A surface that mixes charged and oily side chains poses a chemical problem: a binder must push water aside to reach it, and each polar group it covers needs a new partner in return. The target here is a DUF2007 domain-containing protein from Bacteroidota, and the binder is an 86-residue helical minibinder. Every structure and outcome below is a computed best guess, not a measurement.

Target sequence: MKNHIKIFTSDSITVHRMADVLENNNISVIVKDETESSRLAGFGVPENSVELFVSQEDAQKAQELIASIS

Starting binder: SAEYEKFSPAEQQAIDDILLAVRWEGKAKKRAGKLSPEELVERSLRFLANTGSAFLKYKGFSEAQQRAMMAYMREEALKILERILQ

Each mutant makes one swap in the current lead, the best design so far. That is initially the starting binder, which cannot be placed on the target with confidence.

## Mutant 1: A21D

How does A21D, in the binder's second helix, compare with the current lead?

Result: It probably underperforms. Neither version docks reliably, so contacts cannot say why. In general, aspartate supports a helix less well than alanine and is costly to bury.

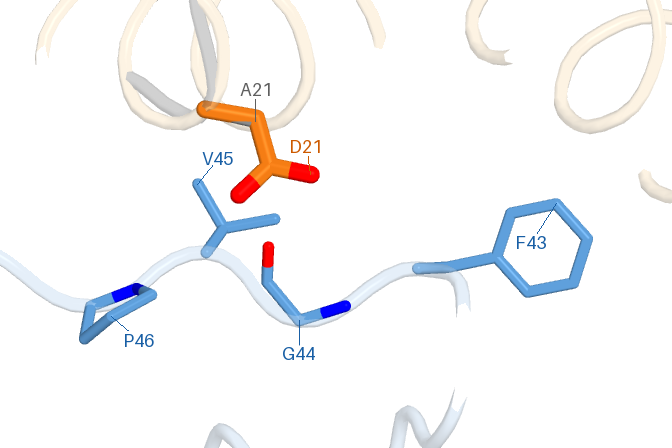
A21D, with the old side chain in gray, the new one in orange, and target Phe43, Gly44, Val45 and Pro46 in blue. Throughout, dashed lines are the polar contacts of just the one model drawn; the text counts only contacts that most of the models share.

## Mutant 2: A54Y

Does A54Y, in the binder's third helix, improve affinity?

Result: No, predicted affinity holds about steady. Tyrosine offers a much larger surface than alanine, but it finds no consistent partner on the target. The lead keeps Ala54.

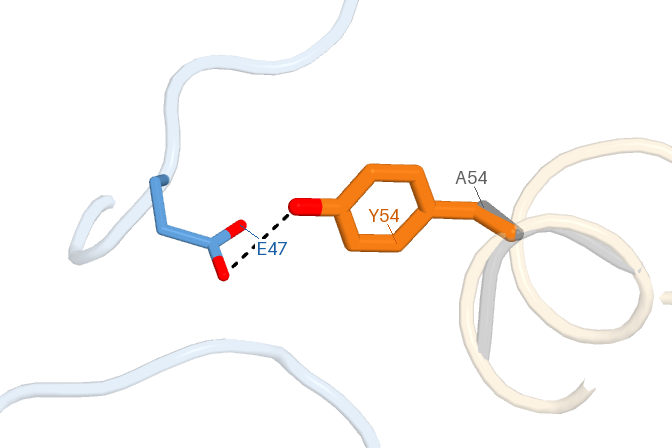
A54Y, shown with target Glu47.

## Mutant 3: D17M

Is D17M, in the second helix, worth pursuing?

Result: No, it is expected to bind worse. A negative charge gives way to a flexible, oily chain, but with the binder's placement uncertain before and after, the cause remains open.

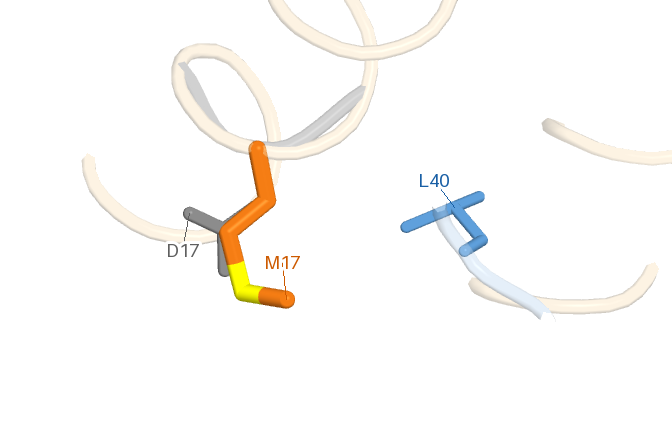
D17M, shown with target Leu40.

## Mutant 4: F55N

Suppose F55N is introduced in the third helix. Is binding predicted to drop?

Result: Yes, it is predicted to drop. No trustworthy pose emerges, so it is only a guess that the small polar amide lacks oily surface that the ring supplies.

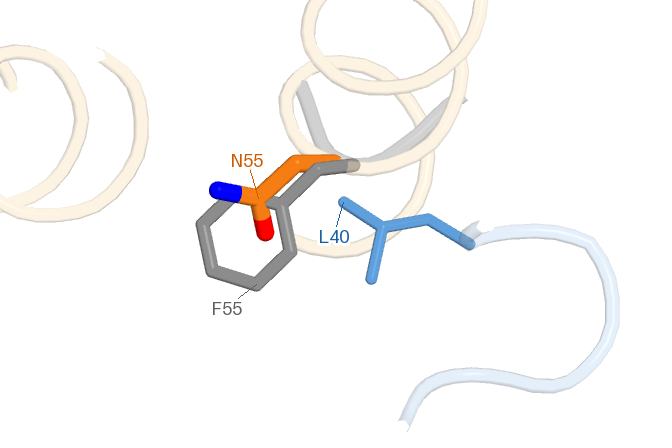
F55N, shown with target Leu40.

## Mutant 5: W24I

Is there any binding penalty from W24I, in the second helix?

Result: Yes, a penalty is predicted. Isoleucine keeps the position hydrophobic while making it smaller and branched. The binder still has no clear footing from which to read a cause.

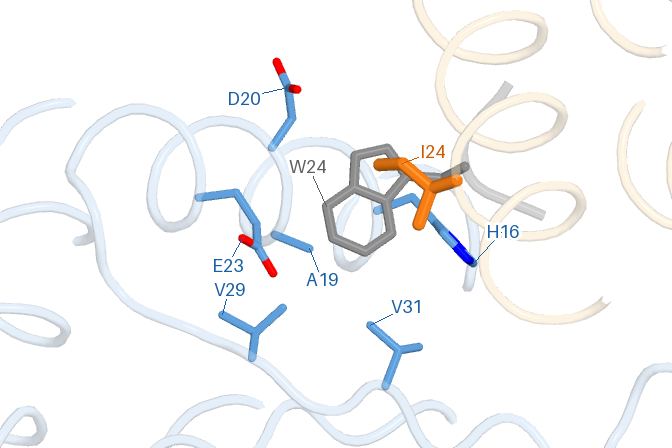
W24I, shown with target His16, Ala19, Asp20 and Glu23.

## Mutant 6: R46W

How does R46W, in the third helix, measure up to the current lead?

Result: It probably comes out about even. Trading a positive charge for a broad aromatic ring is a big chemical change, yet the docking stays unresolved. The lead keeps Arg46.

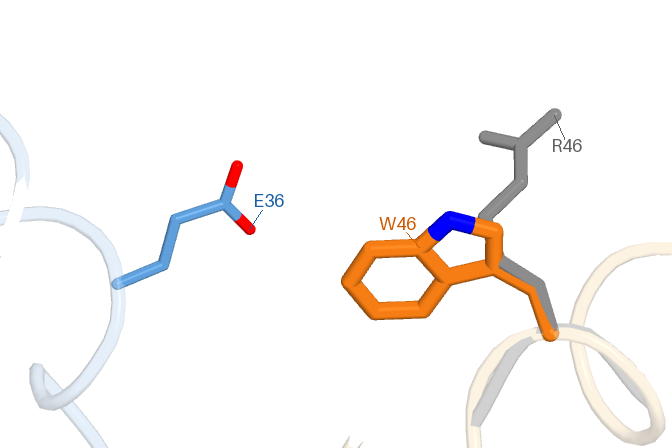
R46W, shown with target Glu36.

## Mutant 7: T51I

Would T51I, in the third helix, raise affinity?

Result: No, computed affinity falls. Isoleucine branches as threonine does, but is larger and has no hydroxyl. Without a dependable pose for either, those effects cannot be separated.

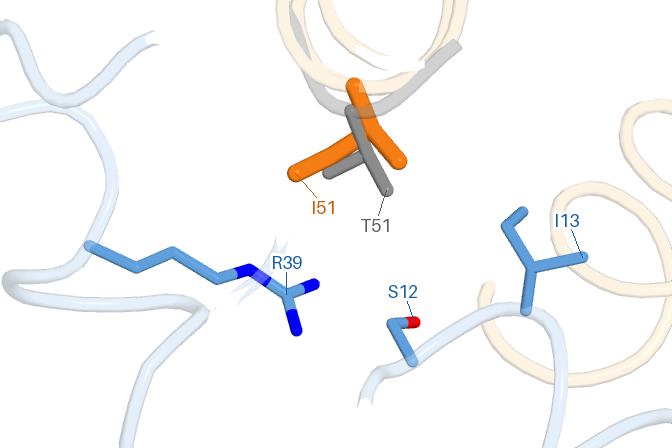
T51I, shown with target Ser12, Ile13 and Arg39.

## Mutant 8: F47Q

Is F47Q, also in the third helix, worth taking further?

Result: No, it is modelled as a weaker binder. Replacing the ring with a polar amide may remove useful hydrophobic surface, though neither version is placed firmly enough to tell.

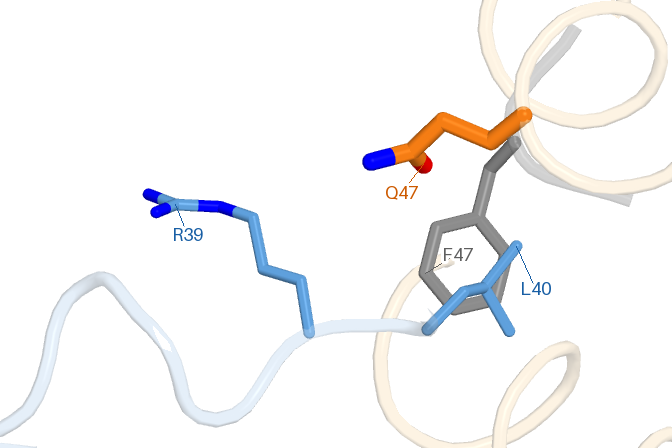
F47Q, shown with target Arg39 and Leu40.

## Mutant 9: A21I

If the second helix carries A21I, is binding expected to weaken?

Result: Yes, it is expected to weaken. The pose remains uncertain. Since charged aspartate and oily isoleucine both lose to alanine, size may matter more here than polarity.

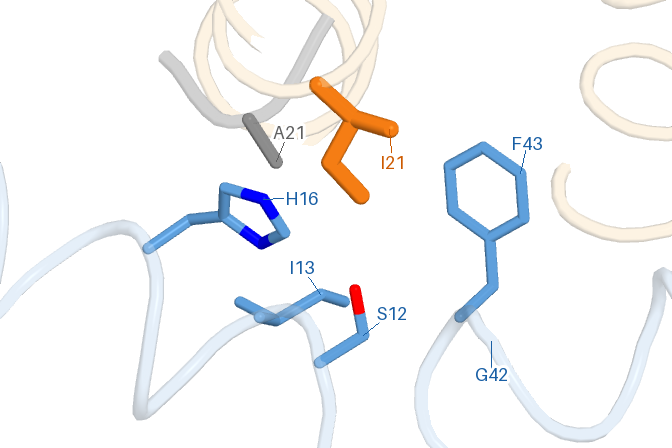
A21I, shown with target Ser12, Ile13 and His16.

## Mutant 10: F47D

Does F47D, in the third helix, cost any binding?

Result: Yes, it carries a predicted cost. Again there are no reliable contacts to compare, but two unfavorable polar replacements suggest that this position prefers a hydrophobic side chain.

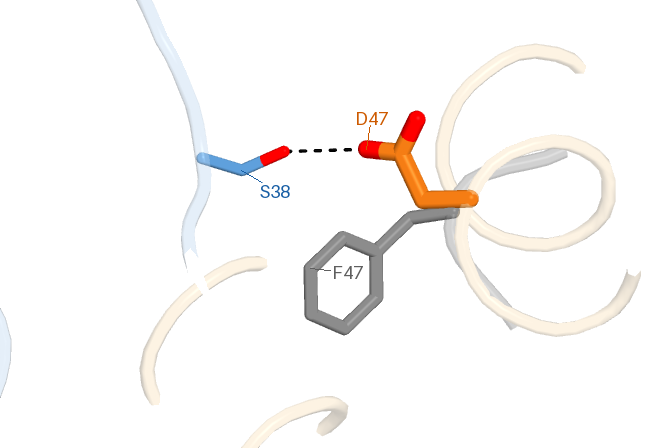
F47D, shown with target Ser38.

## Mutant 11: F55M

How does F55M, in the third helix, fare against the current lead?

Result: It probably falls short, and the starting binder remains the lead. Placement is still doubtful. Methionine is oily where asparagine is polar, yet both trail phenylalanine, so the ring's size or shape may count.

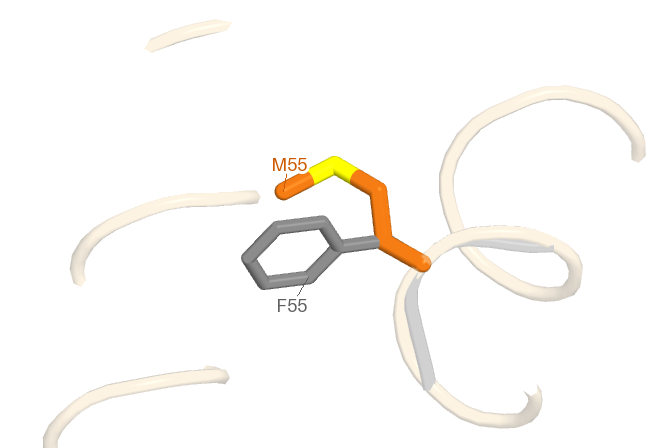
F55M, with no target residue near enough to be drawn.

## Mutant 12: W24R

Does W24R, in the second helix, improve affinity?

Result: Yes, predicted affinity improves greatly, and this mutant becomes the current lead. With Trp24 the binder has no settled position. With Arg24 it does: the new side chain hydrogen-bonds to target His16, rests against that histidine and target Ala19, and forms a salt bridge with target Glu23.

Arginine has a hydrocarbon stem that can pack and a positive tip that can pair with an acid. Tryptophan and isoleucine can both pack, but neither can answer the target's negative charge, which plausibly explains the difference.

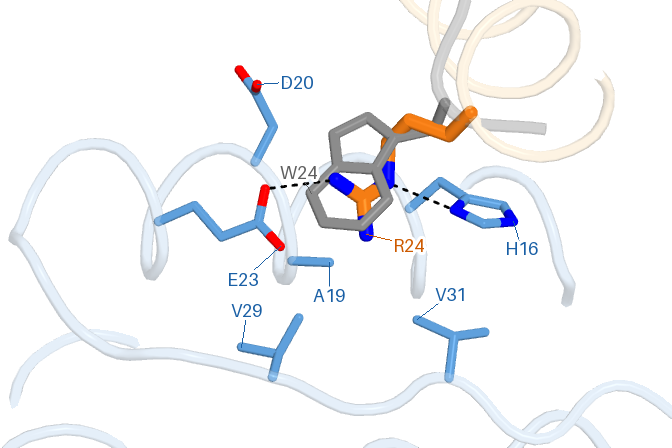
W24R, shown with target His16, Ala19, Asp20 and Glu23.

## Mutant 13: Y58R

Is Y58R, in the third helix, worth pursuing?

Result: Yes, it is predicted to bind better, and the current lead now carries both W24R and Y58R. Binder Tyr58 leans on target Pro46. Arg58 instead lies against Asp11, in a target loop, and forms a salt bridge with it. That charge pair appears to be worth more than the contact between rings that it replaces.

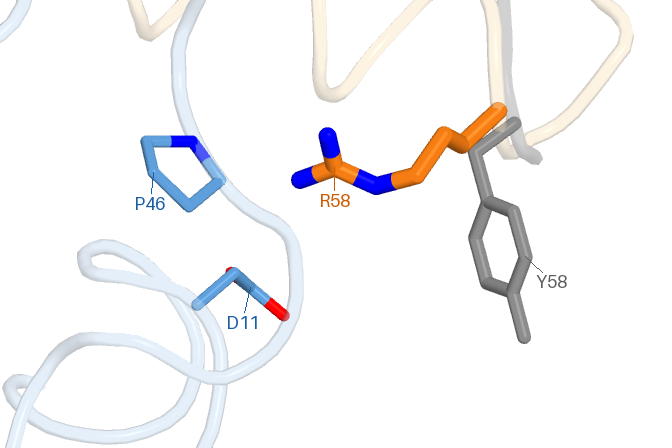
Y58R, shown with target Asp11 and Pro46.

## Mutant 14: N50V

Suppose N50V is added in the third helix. Is binding predicted to drop?

Result: No, it is predicted to stay roughly level. Binder Asn50 only grazes target Arg39, whereas Val50 packs against it. Binder Phe47 also gains contact with that arginine, and binder Arg43 with target Leu40.

However, binder Lys29 now sits close to target Arg39, bringing two positive charges together. Their repulsion may cancel the benefit of the extra packing. The lead keeps Asn50.

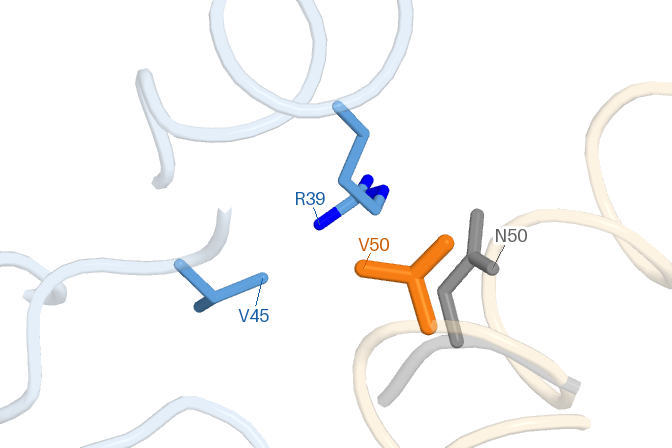
N50V, shown with target Arg39 and Val45.

## Mutant 15: A21V

Is there any binding penalty from A21V, in the second helix?

Result: Yes, there is a computed penalty, so the lead keeps Ala21. Alanine and valine both nestle against target Ile13 and His16, but with valine, binder Phe47 loses its contact with target Ser12. The added bulk may prop the surfaces apart, a reading consistent with the earlier aspartate and isoleucine swaps.

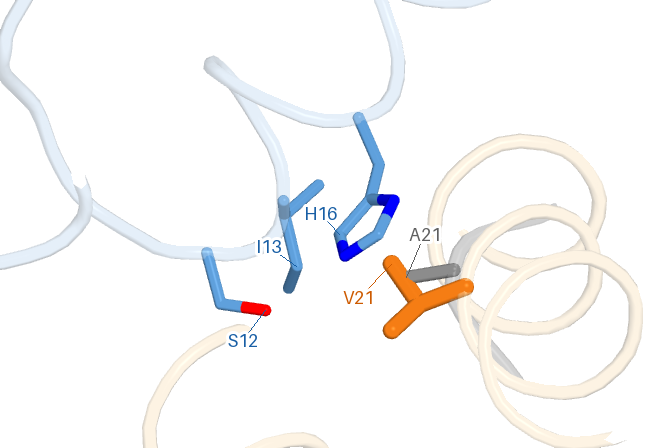
A21V, shown with target Ser12, Ile13 and His16.

## Mutant 16: L20P

How does L20P, in the second helix, compare with the current lead?

Result: It probably underperforms by a wide margin and is set aside. Binder Leu20 lies against target Asp20, while the proline version no longer docks convincingly. Proline lacks the backbone hydrogen needed for helical hydrogen bonding, so it may distort the helix that presents binder Arg24, besides giving up leucine's packing.

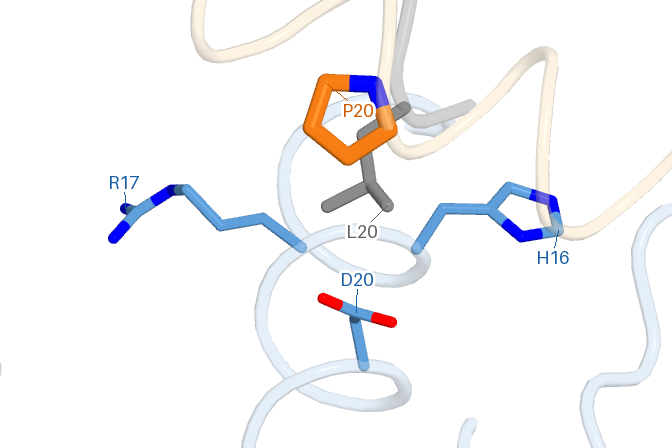
L20P, shown with target His16, Arg17 and Asp20.

## Mutant 17: L20Y

Would L20Y, at the same position, raise affinity?

Result: No, predicted affinity falls sharply, and the lead keeps Leu20. Tyrosine only brushes target Asp20, where leucine packs. Binder Asp17 gains a salt bridge with target Arg17, but binder Arg43 loses one with target Glu36. The bulky ring may shift the binder, though these contacts do not fully explain so large a loss.

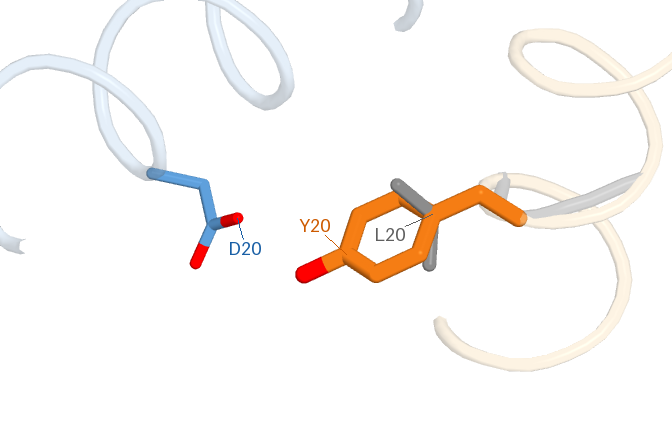
L20Y, shown with target Asp20.

## What this target wants

The best design overall is mutant 13, which combines W24R and Y58R. Its interface is modelled with confidence, and it is predicted to bind far better than the starting binder.

Final binder: SAEYEKFSPAEQQAIDDILLAVRREGKAKKRAGKLSPEELVERSLRFLANTGSAFLKRKGFSEAQQRAMMAYMREEALKILERILQ

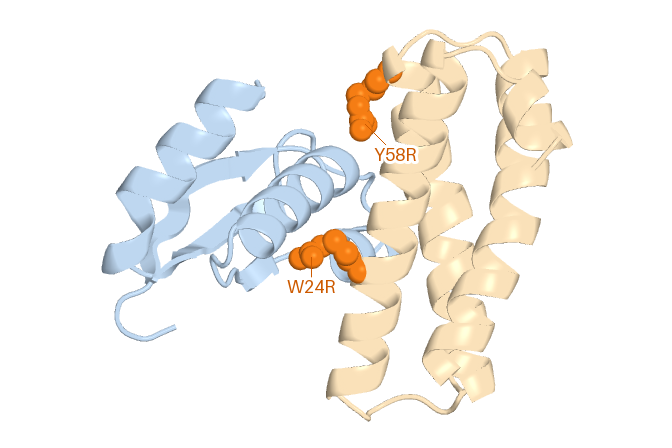
The final complex, with the target in pale blue, the binder in pale orange, and the W24R and Y58R side chains as orange spheres.

The predictions favor a hydrophobic center flanked by matched charges. At the center, binder Ile18, Ala21, Phe47, Thr51 and Phe55 gather around target Ile13. Among the side chains tried, position 21 does best with small alanine, 47 and 55 with phenylalanine, and 51 with threonine, although the last three preferences come from designs with uncertain poses. Nearby, binder position 20 favors leucine against target Asp20.

Around that center, long positive side chains meet the target's acids. Binder Arg24 brings the largest predicted gain, reaching target Glu23 and His16, and binder Arg58 adds to it at target Asp11. Binder Lys29 and Arg43 pair with target Glu36, and binder Glu25 hydrogen-bonds to target His16 despite lying near the like-charged target Asp33, but no swap tests those three binder residues.

In the binder, the predictions argue against extra bulk at 21, proline or tyrosine at 20, a hydrophobic residue at 24, and removing the rings at 47 and 55. They also suggest that extra packing may gain nothing when it draws like charges together.